The target is a t-SNARE coiled-coil homology domain-containing protein from Salvia splendens.

Target sequence: MADEPSFHEEFADADNADSDEIADLHQKSSDLEEENRNIIQENMDYLQRINDLTASVDELSSGVADLKNQTDLEGEISRAEFSGLKSQLDGRDENSSCGVRQRESMLVGGTAIATAAAVIC

Starting binder sequence: RRRRLRRRFDQLVDQQAKLKELLAFLKELNENNRRRRRRSSSSSSSSKRRKKQQEQIDKLIKTAIENIAKLKSDMKKFIKELKS

All structures and outcomes described here are predictions from modelling, and none has been checked by experiment.

## Design 1

With Lys27Arg + Arg50Leu, the modelled interaction gets weaker, and the binder has no reliable placement. In the starting design, Lys27 on the binder's first helix only grazes target Ile50 and Asn51, while Arg50 on its second helix rests against target Ile39. Leucine might seem a natural partner for isoleucine, but it lacks arginine's reach and charge. Either mutation could be responsible, and the starting sequence remains the working design.

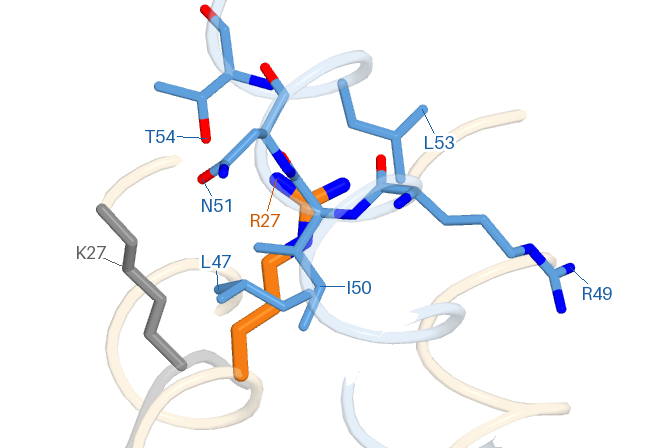
Lys27Arg near target Leu47, Ile50 and Asn51, with the old side chain gray, the new one orange and target residues blue. In every panel, a dashed line is a polar contact in that particular model; the text counts only contacts that most of the models share.

## Design 2

Arg34Tyr + Gln54Leu makes the modelled interaction much stronger. Binder Arg34 packed against target Asn43, and tyrosine extends this contact to Ile39 and Ile40. Binder Leu54 gives up the hydrogen bonds that Gln54 made to target Glu42 and Tyr46 but still lies against Tyr46. The pose shifts, adding hydrogen bonds and a salt bridge from binder Arg37 to target Glu42. Better coverage of this largely hydrophobic patch plausibly explains the gain, although the two contributions cannot be separated. Both mutations enter the working design.

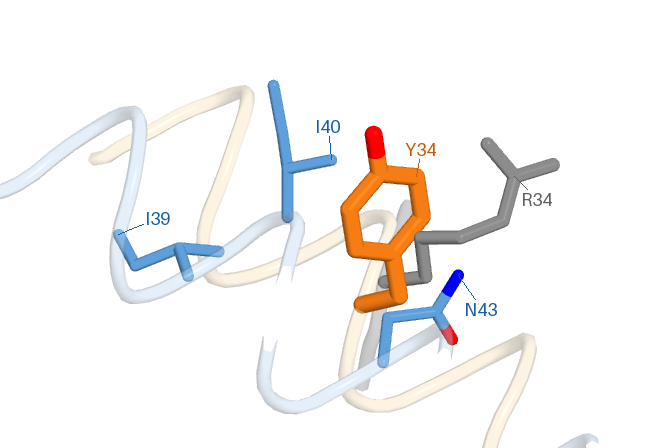
Arg34Tyr with target Ile39, Ile40 and Asn43.

## Design 3

The modelled interaction becomes much weaker with Ile68His + Lys72Thr. Binder Ile68 packed against target Leu53 and Val57; histidine keeps Leu53 and hydrogen-bonds to Ser56, but loses Val57. Binder Lys72 lay against target Leu60, which the shorter threonine hardly reaches. In the shifted pose, binder Leu23 also leaves target Val57. The new polar contact appears to be poor compensation for lost hydrophobic packing, and the pair is discarded.

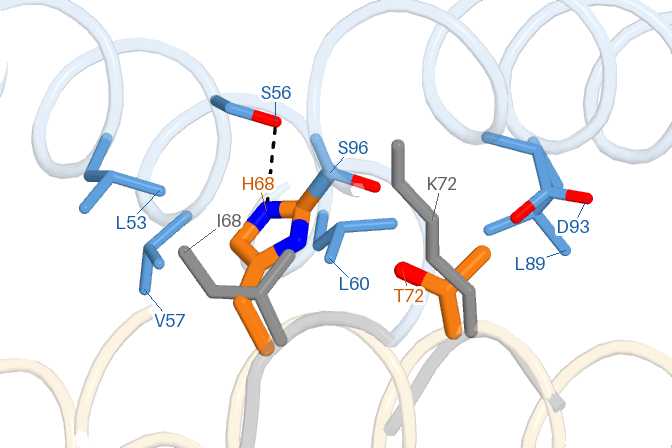
Ile68His and Lys72Thr near target Leu53, Ser56, Val57 and Leu60.

## Design 4

Ala17Phe + Lys72Met greatly weakens the modelled interaction, leaving no dependable pose. Binder Ala17 had no consistent target contact, and methionine could in principle replace the packing of binder Lys72 on target Leu60, so the contacts do not explain the result. Both designs that replace Lys72 fare badly, but each carries another mutation. The working design stays as it is.

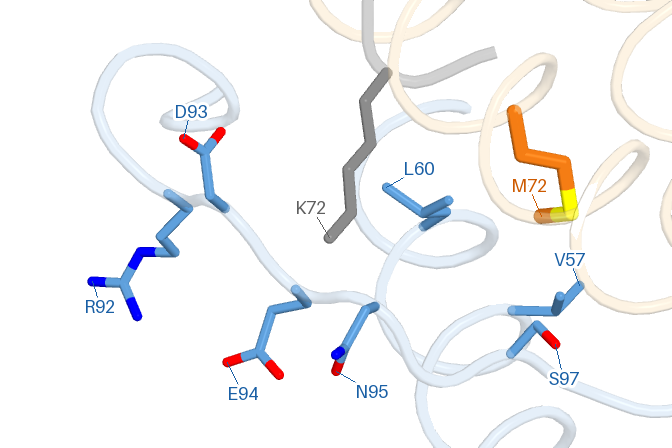
Lys72Met near target Val57, Leu60 and Asp93.

## Design 5

Arg2Glu + Lys20Arg leaves the modelled interaction essentially unchanged. Binder Arg2 only brushed target Gly75, and glutamate makes no lasting contact. Binder Arg20 preserves the lysine's packing on target Val57 and hydrogen bond to Ser61, and adds a salt bridge to target Asp58 as the pose shifts. Such a charge pair may be worth little if water competes for both partners. Neither mutation is kept.

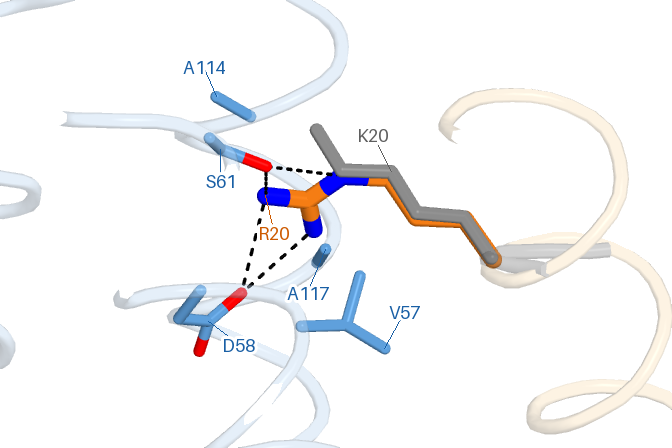
Lys20Arg with target Val57, Asp58 and Ser61.

## Design 6

After Phe25Leu + Phe78Asp, the modelled interaction is much weaker and the binder's position is uncertain. Binder Phe25 had no regular contact with the target, whereas Phe78 packed against target Leu67. Replacing that ring with a short, charged side chain is the likelier cause, though the loss of Phe25 could also affect the binder's own fold. Both phenylalanines stay.

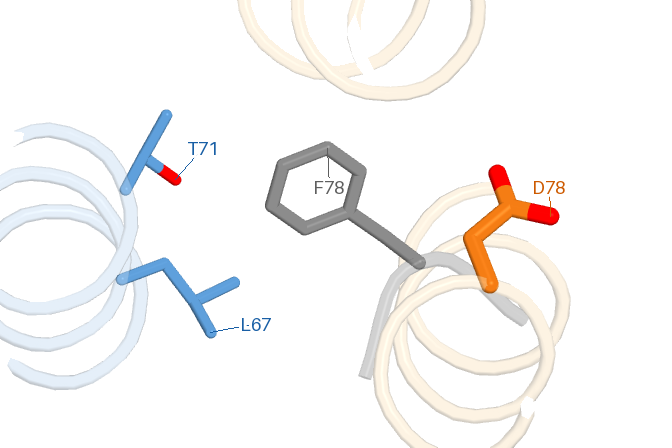
Phe78Asp near target Leu67 and Thr71.

## Design 7

Asp58Val + Ile61Glu also makes the modelled interaction far weaker, with no convincing pose. Both binder residues packed against target Tyr46, Asp58 adding a hydrogen bond and Ile61 also touching target Arg49. Valine cannot form that side-chain bond, and glutamate puts a charge where a hydrophobic group sat. Together they probably dismantle the fit around Tyr46, and they are set aside.

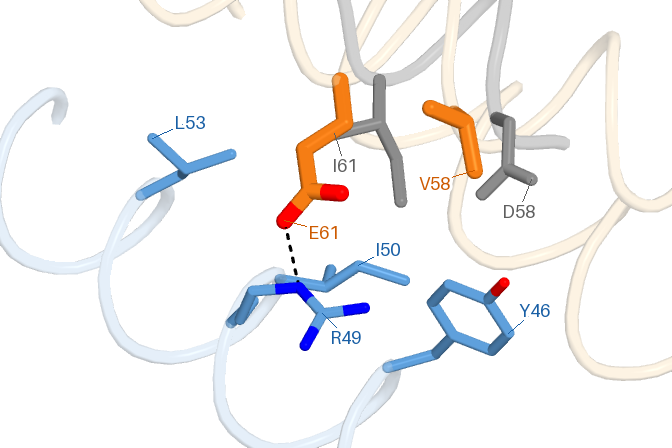
Asp58Val and Ile61Glu near target Tyr46, Arg49, Ile50 and Leu53.

## Design 8

Ile61Phe + Phe78Asn gives a much weaker modelled interaction, again without a trustworthy placement. Phenylalanine keeps binder position 61 hydrophobic but may be too bulky beside target Tyr46 and Arg49. Asparagine, like aspartate before it, removes the binder's ring from target Leu67, so lost nonpolar surface could explain both results at position 78. Neither position has been varied alone, and the working design is retained.

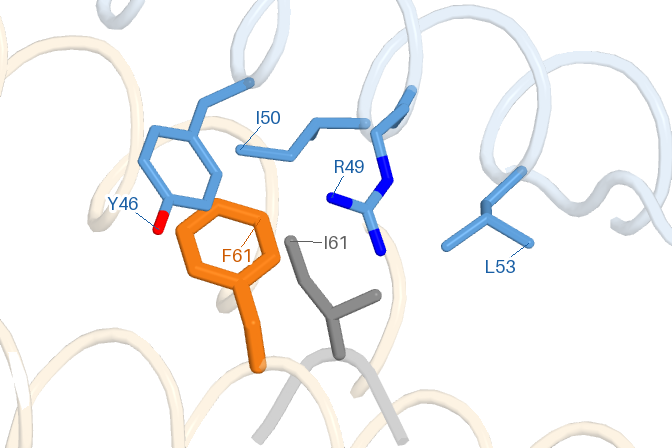
Ile61Phe near target Tyr46, Arg49, Ile50 and Leu53.

## Design 9

With Arg2Gln + Glu21Ala, the modelled interaction holds about level. Binder position 2 again loses its faint contact with target Gly75, and position 21 has no persistent target partner before or after. Although the pose moves, both sites seem peripheral to binding. The mutations are not carried forward.

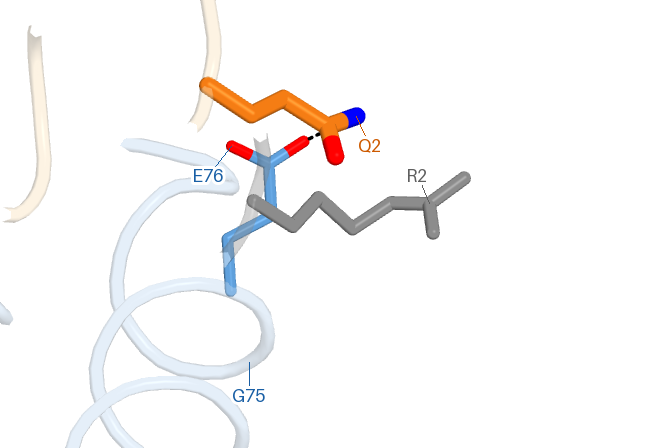
Arg2Gln near target Gly75 and Glu76.

## Design 10

Val13Glu + Arg37Ala strengthens the modelled interaction. Binder Val13 grazed target Val64, and glutamate also comes just within reach of Lys68, a complementary charge. Binder Arg37 packed on target Ile39 and formed a salt bridge with Glu42; Ala37 instead sits against Ile40, with a backbone hydrogen bond to Asn36. The pose shifts, and binder Asn30 gains packing on target Asn43 and Ile50, plus a hydrogen bond to the Asn43 backbone. The smaller side chain may let the helix settle closer, though Glu13 could also contribute. This becomes the working design.

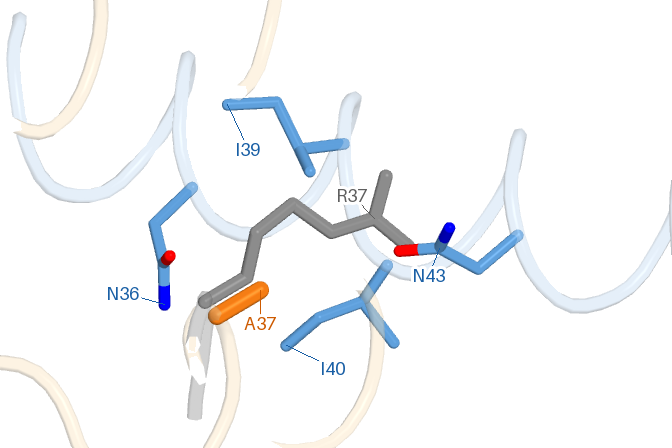
Arg37Ala with target Asn36, Ile39, Ile40 and Asn43.

## Design 11

The modelled interaction barely changes with Leu5Lys + Lys76Tyr. Binder position 5 goes from no stable contact to a glancing one with target Thr71, while Tyr76 loses the packing that Lys76 made on target Ile120. Elsewhere, binder Glu13 forms a salt bridge with target Lys68, and binder Asn30 leaves target Ile50. These gains and losses may cancel, and the pair is not adopted.

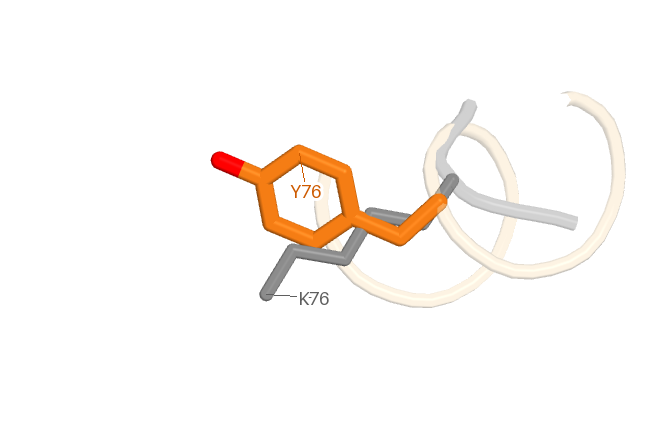
Lys76Tyr, with no target residue close enough to be drawn.

## Design 12

Asn33Tyr + Tyr34His sharply weakens the modelled interaction, and no reliable pose emerges. Binder Asn33 packed against and hydrogen-bonded to target Asn43, while Tyr34 covered target Ile40 and Asn43. A tyrosine at 33 may crowd this polar contact, and histidine at 34 offers a smaller, more polar ring to Ile40. Either could account for the loss, so both original residues remain.

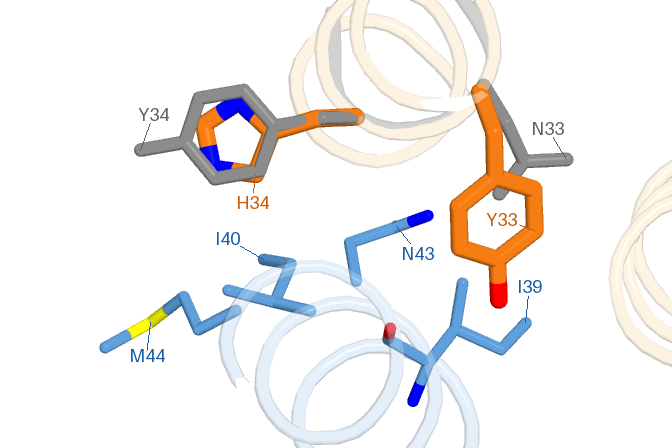
Asn33Tyr and Tyr34His near target Ile39, Ile40, Asn43 and Met44.

## Design 13

Leu5Gly + Ser47Tyr has little net effect on the modelled interaction. Binder position 5 remains without a steady partner. Binder Ser47 scarcely touched target Glu35 and Ile39; tyrosine packs on both and hydrogen-bonds to Glu35. However, binder Arg50 loses its packing on Ile39, and binder Lys51 leaves both residues for a salt bridge with target Glu42. The ring seems to displace existing contacts as much as it adds new ones, and the working design is unchanged.

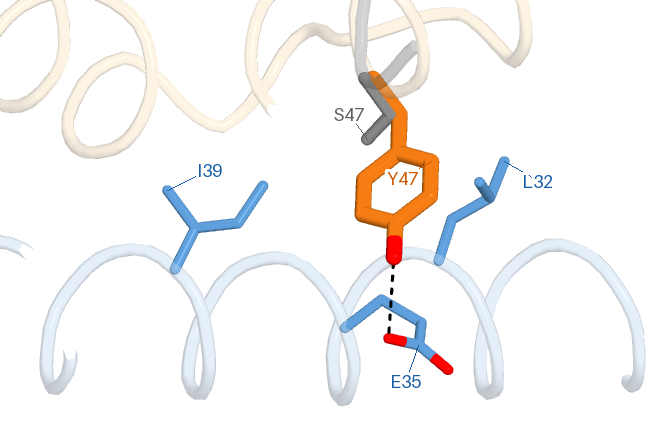
Ser47Tyr with target Leu32, Glu35 and Ile39.

## Design 14

Ser40Ala + Ala64Ile leaves the modelled interaction much weaker and the pose unresolved. Ser40, in the binder's loop, lightly touched target Asn36, and binder Ala64 was only just in contact with target Leu53. A light contact need not mean spare room: branched isoleucine may wedge the helices apart. A disturbed loop cannot be excluded, and both mutations are dropped.

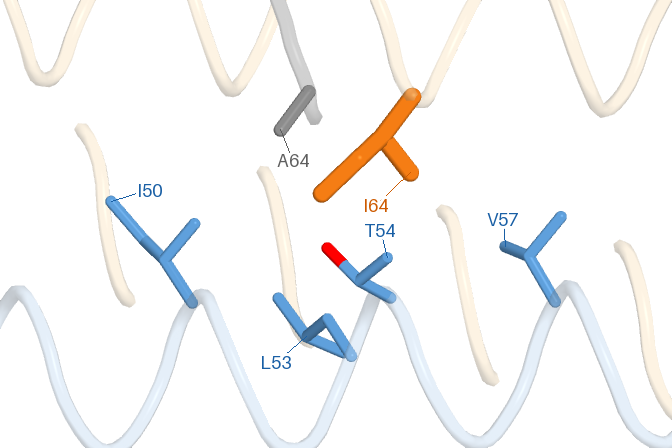
Ala64Ile near target Ile50, Leu53, Thr54 and Val57.

## Design 15

The modelled interaction grows stronger with Phe9Ile + Ser47Ile. Binder Ile9 keeps the phenylalanine's packing on target Leu67 and Lys68 but releases Val64, which binder Leu12 now contacts. At the opposite end, binder Ile47 packs on target Leu32 and Glu35, and binder Tyr34 gains target Met44. Unlike the tyrosine tried at 47, isoleucine engages Leu32 without displacing its neighbours, which may explain the gain, although Ile9 could share the credit. Both mutations join the working design.

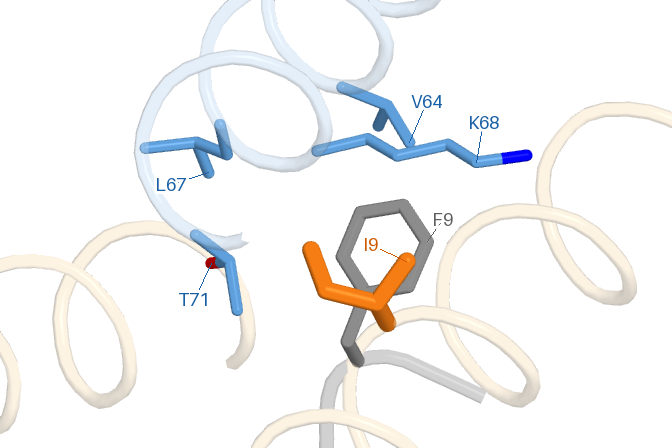
Phe9Ile with target Val64, Leu67, Lys68 and Thr71.

## Design 16

With Leu54Pro + Ile65Leu, the modelled interaction weakens greatly and the binder cannot be placed with confidence. Binder Leu54 packed against target Ile39, Glu42 and Tyr46, and binder Ile65 against target Leu53. Proline has less reach and lacks the backbone hydrogen that a helix needs, making it a likelier cause than the conservative change at 65. The pair is rejected.

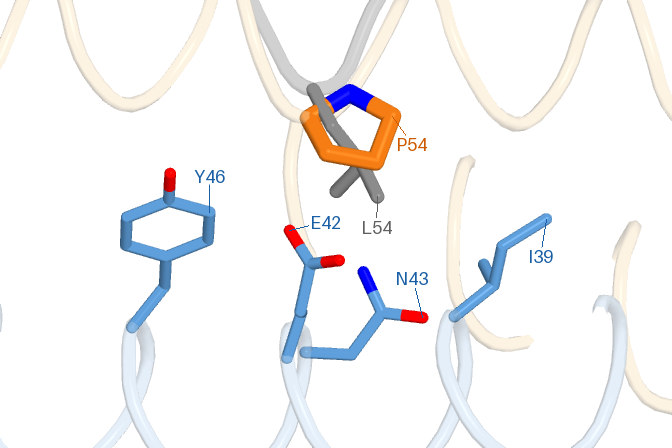
Leu54Pro near target Ile39, Glu42, Asn43 and Tyr46.

## Design 17

Lys20Thr + Asn30Val keeps the modelled interaction about the same. Binder Thr20 loses the hydrogen bond to target Ser61 and only grazes Val57. Binder Val30 gives up the asparagine's hydrogen bonds to target Asn43, but keeps its packing on Asn43 and Ile50 and adds Tyr46 and Leu47. Broader hydrophobic contact may offset the lost polar bonds. The mutations are not taken up.

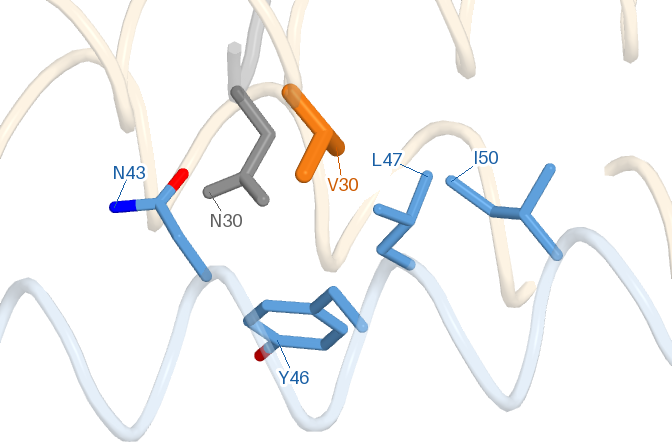
Asn30Val with target Asn43, Tyr46, Leu47 and Ile50.

## What the predictions favor

The best design overall is Design 15, which combines Phe9Ile + Val13Glu + Arg34Tyr + Arg37Ala + Ser47Ile + Gln54Leu. Its modelled interaction is much stronger than that of the starting design, and its interface is predicted with confidence.

Final binder sequence: RRRRLRRRIDQLEDQQAKLKELLAFLKELNENNYRRARRSSSSSSSIKRRKKQLEQIDKLIKTAIENIAKLKSDMKKFIKELKS

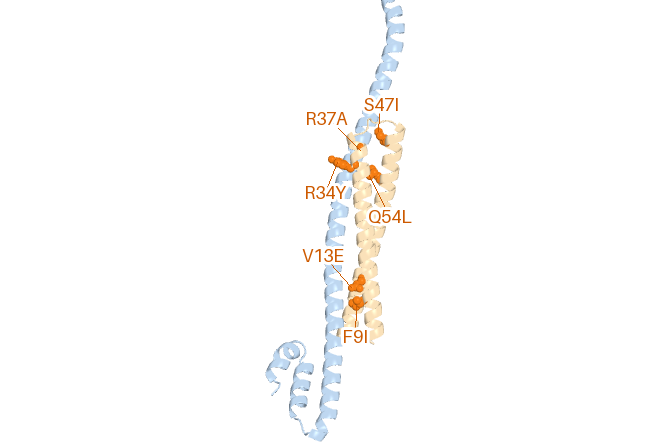
The final complex, with the target pale blue, the binder pale orange and side chains that differ from the start as orange spheres.

The predictions favor two binder helices covering a long hydrophobic stripe on the target. At one end, target Leu32, Ile39, Ile40 and Met44 suit aliphatic residues at binder positions 47 and 54, tyrosine at 34 and a small residue at 37. In the middle, target Tyr46, Ile50, Leu53 and Val57 are met by binder Leu19, Leu23, Leu26, Ile57, Ile61, Ile65 and Ile68. Further along, target Leu60, Val64 and Leu67 take nonpolar surface from binder Ile9, Leu12, Leu71, Met75, Phe78, Ile79 and the stem of Lys72.

Polar contacts accompany this stripe: binder Asn30 and Asn33 bond to target Asn43, binder Asp58 to target Tyr46, and binder Glu13 pairs with target Lys68. Binder positions 2, 5 and 20 appear tolerant, position 30 also accepts valine, and extra salt bridges do not reliably help.

Because every mutation comes paired with another, advice on single positions remains an inference. On that basis, the predictions argue against polar replacements at binder positions 61, 68 and 78, added bulk at 33, 61 and 64, replacement of Lys72, and proline within the contacting helix. They favor extending hydrophobic coverage with side chains that fit the available space, while preserving the packing in the middle of the interface.